The target was the BRCT domain of DNA ligase 4 from Cryptococcus neoformans var. neoformans serotype D.

Target sequence: DEDRIFYHLAFYIDTAKNAAVNGLESSSPSFDTQERLVKVEKLLIENGGRVARSISDPKLTHIIMDDEDSRRYVELTRKTAMPKRKHIVTPKWVEDCVDEETLLDEDLYKP

Starting nanobody, numbered sequentially along the chain: QVQLQESGGGLVQPGGSLRLSCAASGSFLSKSVVGWYRQAPGKQREQVATILRRGRTLYADSVKGRFTISRDNAKNTVYLQMNSLKPEDTAVYYCNARLRLSSGGHLESWGQGTQVTVSS

Predicted starting complex, target first:
């Protein structure tokens, strides 16, 4: 639906499960971080977003990741640079977009 | 069609302060997510501050602690107080507003910009 907040957008959500499936380096994120990322997945789907299973999805637009993992940020930036750079943002961006009922600029939500 | 008007720019010495204003008619800004952006010559436009409709504020790391965004709904105005200005803050500053429409879409509006120059 063209009026949905995340219409036409595709998201990779960097849960521990998704990271393992995609061959990303191991990390030990907190339980609360993982729970928040799972909740964000639901918010994205409910508001018109598509959740991508692979970081190699050619239509991928956004990456949602924990705000305190600088090594993972570098890894994801490098592995998803092609064909077009993706927006890498924290879960707070999704939560604020939903709360504000509008798509917010990503720039101040970088990890 | 609503127009945003920035004002308050100028020339200031390093360490000085300026207050930028973004004004619109009616209640447009009180219903909007409002942001300040800046663009220096030869650089890409960057977002420096945002105020959400519910009042939460966000800042770029380069301006945290020095810049404050605020909203005065009675005056339909959003402000950017800029303290401890540095030469690297020199740029054209733009106000941006996004209004959620009752029909489920949104409008976005930009101001024309106001020049801020920080030089000794």
């Amino acid at each position: 639906d063209e009026d949905r907040i995340f219409y036409h957008l595709a998201f990779y959500i960097d849960t521990a499960k998704n990271a393992a499936v995609n061959g990303l380096e191991s990390s030990s994120p907190s339980f609360d971080t993982q729970e928040r990322l799972v909740k964000v997945e639901k918010l994205l789907i409910e508001n018109g977003g598509r959740v991508a299973r692979s970081i190699s999805d050619p239509k991928l637009t956004h990456i949602i990741m924990d705000d305190e993992d600088s090594r993972r940020y570098v890894e994801l930036t490098r592995k998803t640079a092609m064909p077009k750079r993706k927006h890498i943002v924290t879960p707070k961006w999704v939560e604020d977009c939903v709360d504000e009922e509008t798509l917010l600029d990503e720039d101040l939500y970088k990890p | 069609q609503v127009q945003l008007q920035e004002s308050g720019g100028g020339l200031v010495q390093p360490g000085g302060s300026l207050r930028l204003s973004c004004a619109a008619s009616g209640s447009f800004l009180s219903k909007s997510v409002v942001g300040w952006y800046r663009q220096a010559p030869g650089k890409q436009r960057e977002q420096v501050a945002t105020i959400l409709r519910r009042g939460r504020t966000l800042y770029a790391d380069s301006v945290k602690g020095r810049f404050t965004i605020s909203r005065d709904n009675a005056k339909n105005t959003v402000y950017l107080q800029m303290n401890s200005l540095k030469p690297e803050d020199t740029a054209v500053y733009y106000c941006n507003a996004r209004l959620r429409l009752s029909s489920g879409g949104h409008l976005e509006s930009w101001g024309q910009g106001t020049q801020v120059t920080v030089s000794s």

All structures and effects reported here were predicted, and none was measured.

## Mutant 1

The first mutant combined V33T in CDR1 with S103N and G104S in CDR3. Binder Val33 had packed against target Glu100 and Leu104, while both CDR3 residues only grazed target Asp3. The complex was predicted to form less readily than with the starting baseline, which was kept.

Thr33 hydrogen-bonded to Glu100 but lost valine's packing, and framework Gln47 lost contact with target Asp105. The CDR3 contacts stayed marginal, making position 33 the likeliest cause.

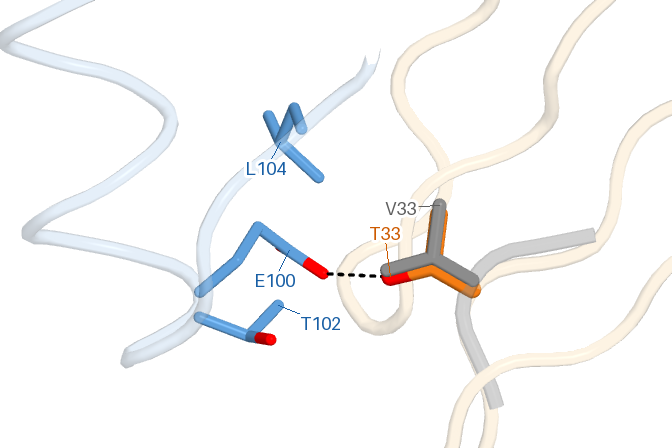
V33T beside target Glu100, Thr102 and Leu104, with the old side chain gray, the new one orange and target residues blue. In every panel, a dashed line is a polar contact in that particular model; the text follows the consensus of the predictions, so the two can differ.

## Mutant 2

L52E and R54F in CDR2 were paired with G104S. Binder Leu52 had rested on target Asp96, Glu100 and Leu104, Arg54 had formed a salt bridge with target Asp99, and Gly104 had brushed target Asp3. Carrying these swaps, the binder was predicted to bind far worse than the baseline, and they were dropped.

No reliable pose emerged. A glutamate between two target carboxylates would plausibly be repelled, although the swaps could not be separated.

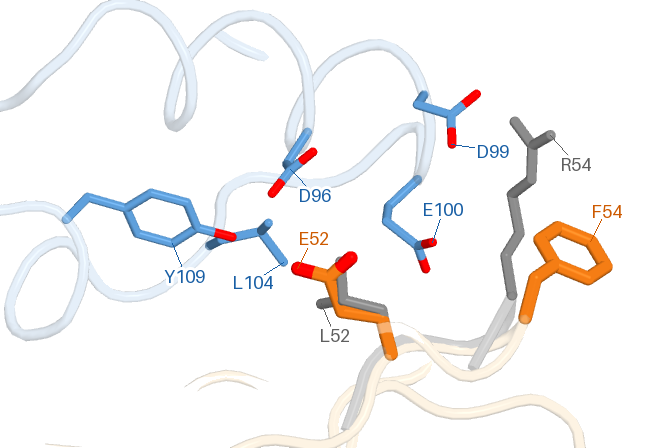
L52E and R54F, laid onto the earlier pose, near target Asp96, Asp99, Glu100 and Leu104.

## Mutant 3

Y59T replaced a CDR2 tyrosine that lay just within reach of target Leu108. The swap left the binder about as potent as the baseline in predicted binding and was not retained. Thr59 was equally peripheral, suggesting that the aromatic ring added little.

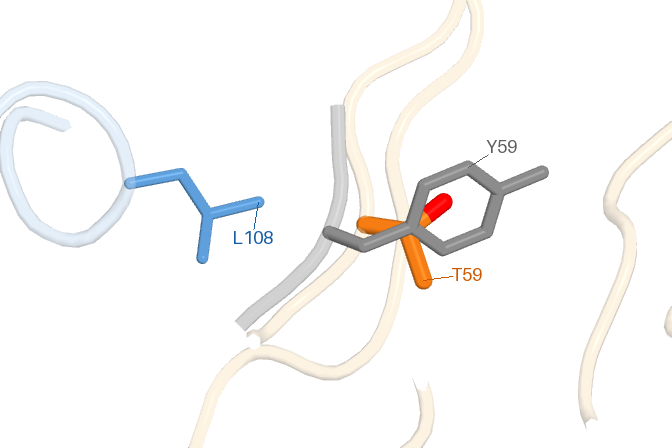
Y59T near target Leu108.

## Mutant 4

Y59I was combined with R98N and S103Y in CDR3. Binder Arg98 had hydrogen-bonded to the backbone of target Leu103, while Tyr59 and Ser103 had skimmed target Leu108 and Asp3, respectively. The complex was expected to form about as readily as before, so the baseline stood.

Asn98 lost the bond and only brushed target Thr102, and the other two positions remained marginal. Binder His106 gained packing on Thr102, which may have compensated.

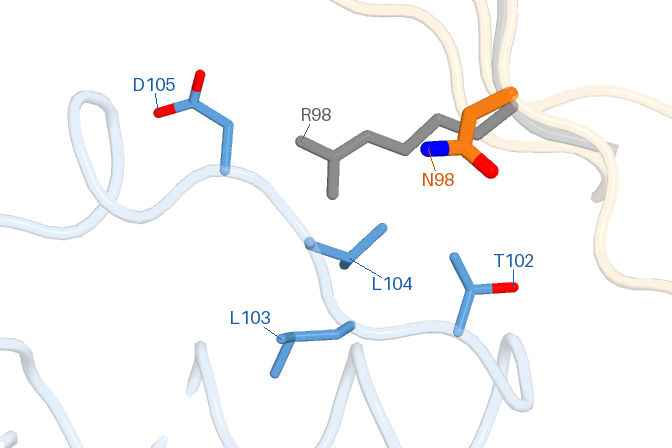
R98N near target Thr102, Leu103, Leu104 and Asp105.

## Mutant 5

This mutant carried R56Q in CDR2 and S102G in CDR3. Binder Arg56 had formed a salt bridge with target Asp96 while pressing against the similarly charged target Lys92. Binder Ser102 had no stable contact. With both swaps, the binder was predicted to bind better and became the baseline.

Gln56 gave up the salt bridge and hydrogen-bonded to Lys92, while Gly102 stayed off the target. Replacing repulsion with a neutral hydrogen-bond acceptor probably helped, though an effect of glycine on the loop could not be excluded.

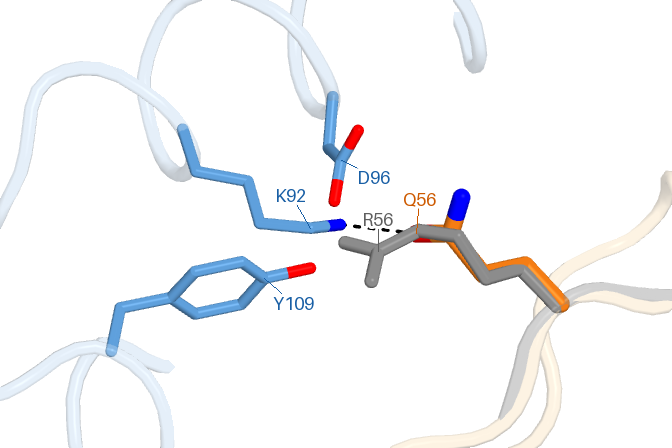
R56Q near target Lys92, Asp96 and Tyr109.

## Mutant 6

L52V and R53K in CDR2 were combined with S103N. Binder Leu52 had spanned target Asp96, Glu100 and Leu104. Arg53 had packed on Glu100 and bonded to it through its own backbone, and Ser103 had grazed target Asp3. The swaps rendered the binder far less potent in predicted binding and were discarded.

Lys53 kept arginine's contacts and added hydrogen bonds to the Glu100 backbone and target Thr102, while Asn103 remained peripheral. Val52 reached only Glu100, so the shorter side chain was the most plausible liability.

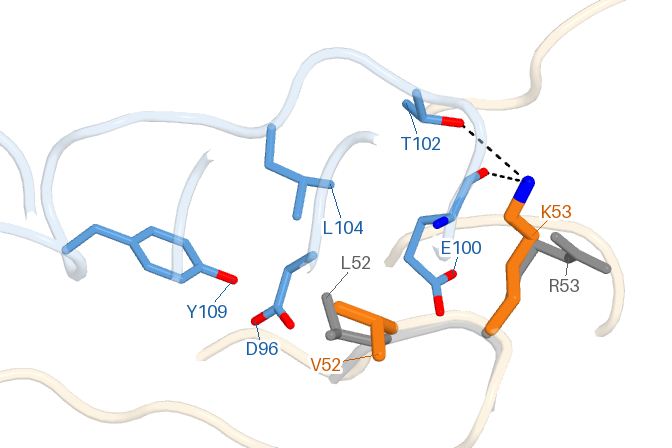
R53K and L52V near target Asp96, Glu100, Thr102 and Leu104.

## Mutant 7

R54K was paired with S103V. In this baseline, binder Arg54 made only glancing contact with target Asp99 and Glu100, as did Ser103 with target Asp3. The complex was predicted to form about as readily, and neither swap was kept.

Lys54 bonded to Glu100 through its backbone, and Val103 packed on Asp3. Both contacts apparently added little.

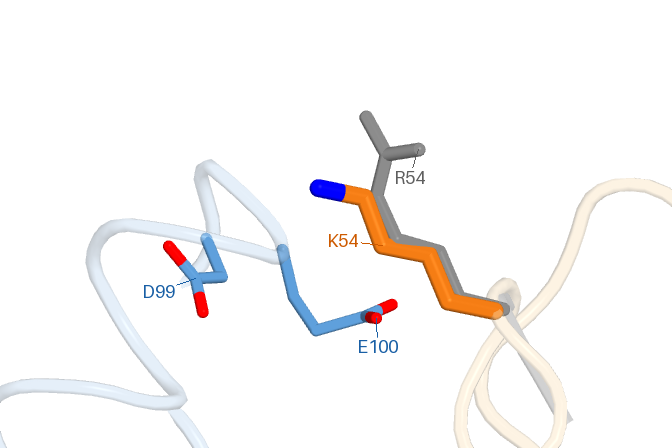
R54K near target Asp99 and Glu100.

## Mutant 8

Q56R and G102S restored two starting residues, alongside L58P in CDR2. Binder Gln56 had hydrogen-bonded to target Lys92, Leu58 had packed on target Leu108 and Tyr109, and Gly102 had no lasting contact. Carrying these swaps, the binder was expected to bind worse than the baseline, which was retained.

Arg56 regained its salt bridge to target Asp96 but again crowded Lys92. Pro58 kept Leu108 and lost Tyr109, and Ser102 made no stable contact. Renewed repulsion and reduced hydrophobic packing could both have contributed.

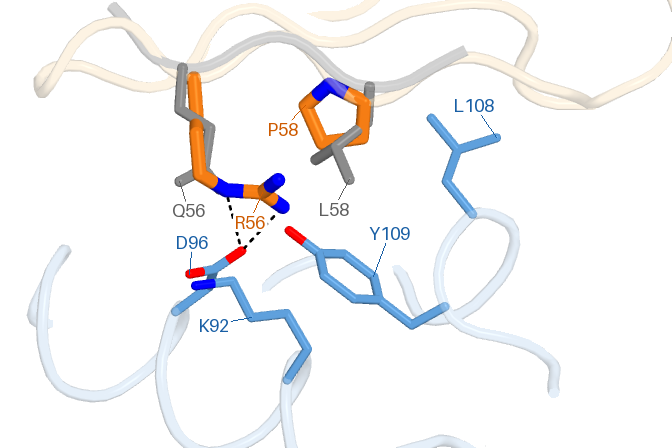
Q56R and L58P near target Lys92, Asp96, Leu108 and Tyr109.

## Mutant 9

L52F was combined with R100Q in CDR3. Binder Leu52 had lain against target Asp96, Glu100 and Leu104. Binder Arg100 had packed on target Glu101, formed a salt bridge with it, and bonded to the backbones of Glu101 and target Asp3. The pair made the binder far less potent in predicted binding and was set aside.

Phe52 touched the same residues as leucine, but binder Gln56 lost its bond to target Lys92 and Leu58 lost target Leu108, suggesting that the ring displaced its neighbors. Gln100 still touched Glu101 but lacked the salt bridge and the Asp3 bond. Either swap could have been responsible.

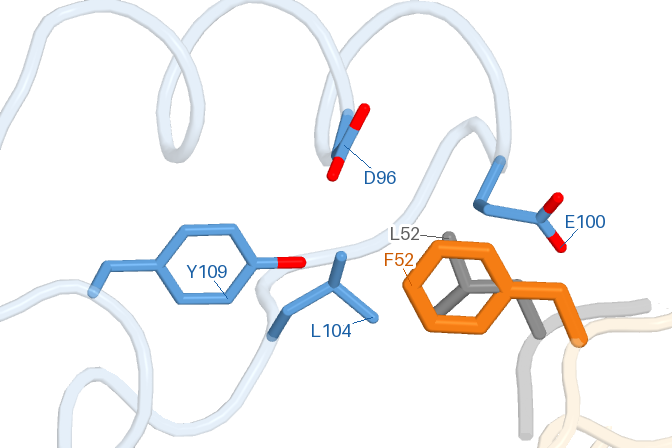
L52F near target Asp96, Glu100, Leu104 and Tyr109.

## Mutant 10

R54N replaced the binder arginine that skirted target Asp99 and Glu100. The complex was computed to form about as readily, leaving the baseline unchanged. Like lysine, Asn54 bonded to Glu100 through its backbone, so a positive charge here appeared dispensable.

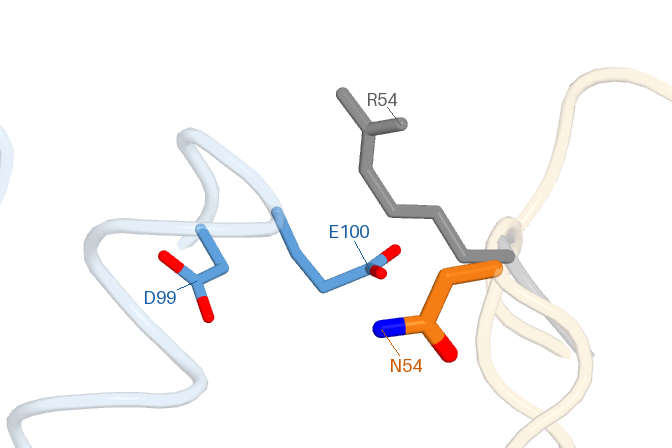
R54N near target Asp99 and Glu100.

## Mutant 11

V33T was tested alone, changing the binder valine that packed on target Glu100 and Leu104. With this swap, the binder was predicted to bind worse than the baseline, and valine was kept.

Thr33 again traded packing for a hydrogen bond to Glu100, and binder Leu52 also lost contact with Leu104. Because threonine and valine are similar in size, the result suggested that this site needed a nonpolar surface.

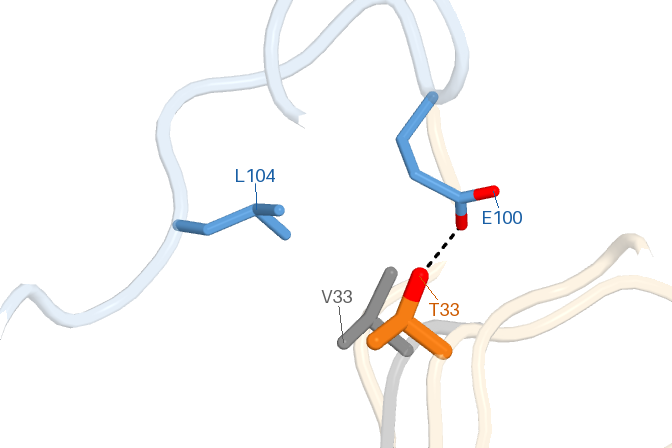
V33T near target Glu100 and Leu104.

## Mutant 12

L99E changed a CDR3 leucine that had no consistent contact with the target. The swap rendered the binder more potent in predicted binding and entered the baseline. Binder Glu99 only grazed target Thr102, so the contacts did not explain the gain.

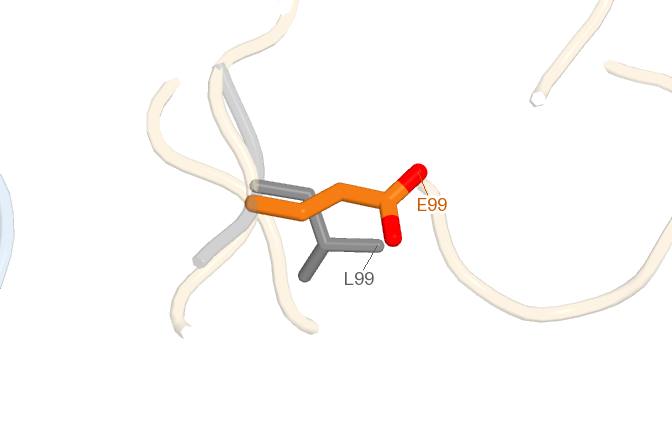
L99E, with no target residue close enough to be drawn.

## Mutant 13

R54S was combined with L101M and S103R in CDR3. In this baseline, binder Arg54 packed on target Asp99 and formed a salt bridge with target Glu100. Leu101 had no stable contact, and Ser103 brushed target Asp3. The complex was predicted to form more readily, and all three swaps were carried forward.

Met101 packed on target Ile5 and Glu101 and made a backbone-to-backbone hydrogen bond with the latter. Ser54 bonded to Glu100 through its backbone, and Arg103 stayed marginal. Binder Val33 gained packing on target Thr102, while Gln47 lost target Asp105. The flexible, nonpolar methionine plausibly anchored CDR3, but its effect was not isolated.

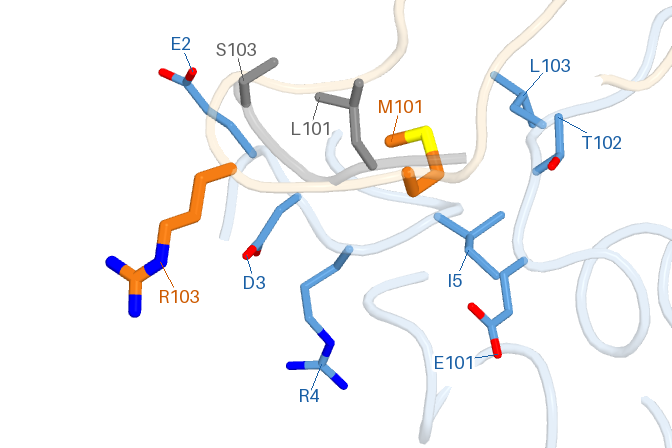
L101M and S103R near target Asp3, Ile5, Glu101 and Thr102.

## Mutant 14

R103S reverted the binder arginine that grazed target Asp3. Carrying serine, the binder was expected to bind much like the baseline, which kept arginine.

Ser103 had no lasting contact, and binder Gln47 regained target Asp105. The preceding gain therefore probably came from L101M, R54S or both.

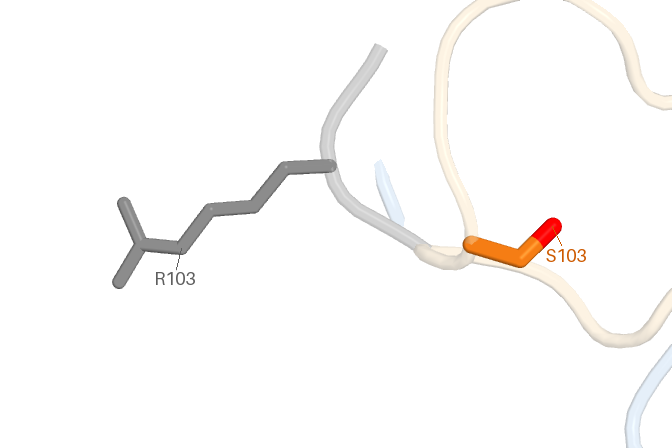
R103S, with the old binder laid onto the new pose and no target residue close enough to be drawn.

## Mutant 15

Y59I, now tested alone, replaced the binder tyrosine at the edge of target Leu108. It left the binder about equally potent in predicted binding and was not adopted. Ile59 remained peripheral, and binder Gln47 again packed on target Asp105 without evident benefit.

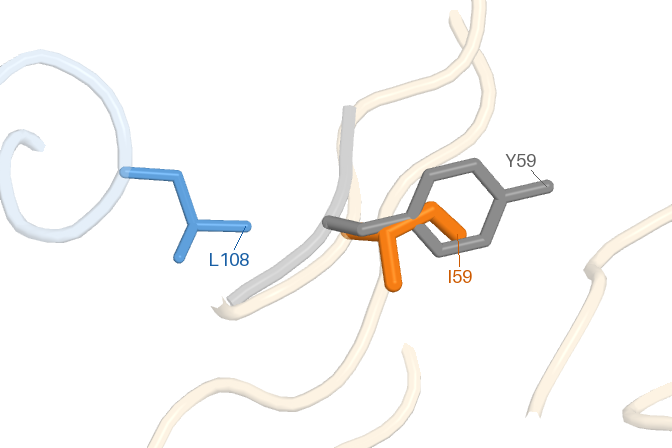
Y59I near target Leu108.

## Mutant 16

Y59L placed leucine at the same binder position, where tyrosine skimmed target Leu108. The complex was predicted to form about as readily, and tyrosine was retained. Leu59 also only brushed Leu108, consistent with a position too peripheral to matter much.

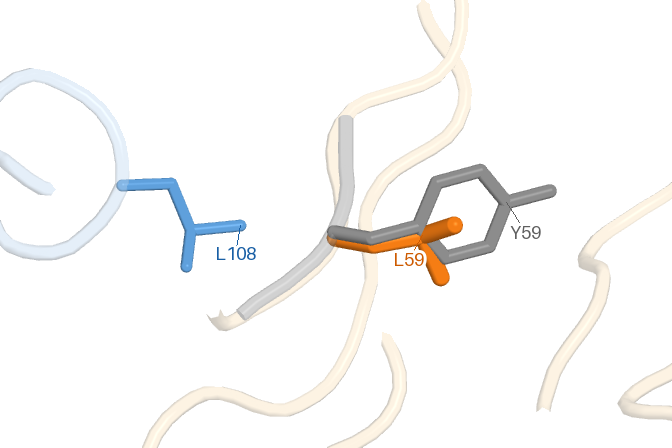
Y59L near target Leu108.

## Mutant 17

R53H was paired with M101N. Binder Arg53 had held target Glu100 through packing, hydrogen bonds and a salt bridge, and had bonded to target Thr102. Met101 had packed on target Ile5 and Glu101 and paired with the Glu101 backbone. With these swaps, the binder was predicted to bind worse, and the baseline stood.

His53 still packed on and bonded to Glu100 but lost the salt bridge and the bonds to its backbone and to Thr102. Asn101 only grazed Glu101, while binder Gln47 regained target Asp105. The losses at either swapped position could explain the decline.

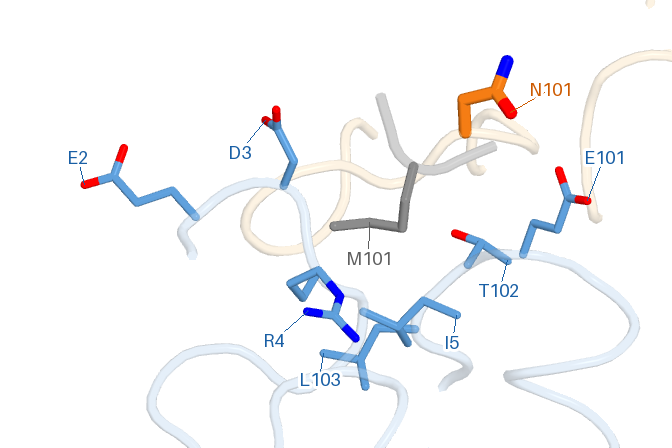
M101N near target Asp3, Ile5, Glu101 and Thr102.

## Best design and target preferences

The best design was mutant 13, carrying R54S, R56Q, L99E, L101M, S102G and S103R. It was predicted to bind far better than the starting nanobody, with a confidently modelled interface.

Final sequence: QVQLQESGGGLVQPGGSLRLSCAASGSFLSKSVVGWYRQAPGKQREQVATILRSGQTLYADSVKGRFTISRDNAKNTVYLQMNSLKPEDTAVYYCNARERMGRGGHLESWGQGTQVTVSS

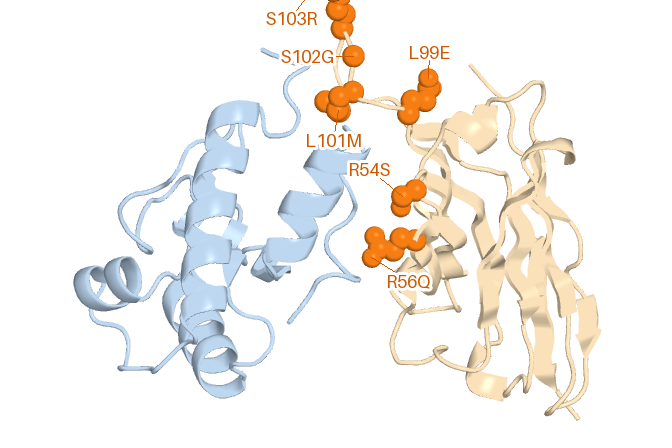
The whole final complex, with the target pale blue, the binder pale orange and side chains that differ from the start as orange spheres.

Although the target surface was acidic, the predictions favored nonpolar binder residues at the center: Val33 and Leu52 over target Glu100 and Leu104, Leu58 on target Leu108 and Tyr109, and Met101 on target Ile5 and Glu101. Around them, the favored design set binder Arg53, Arg98 and Arg100 against target Glu100, Asp105 and Glu101, respectively, although Arg98 was replaceable in one combination. Framework Tyr37 and Gln47 contacted target Asp105 and Leu108. Beside target Lys92, neutral Gln56 was preferred. Binder Glu99 was also favored, for unclear reasons, while positions 59 and 103 tolerated varied side chains and position 54 accepted several polar ones.

The predictions argued most directly against polar threonine at binder position 33. On evidence from combined swaps, they also disfavored an acidic, shorter or bulkier residue at 52, positive charge at 56, proline at 58, histidine at 53, loss of charge at 100 and a short polar side chain at 101.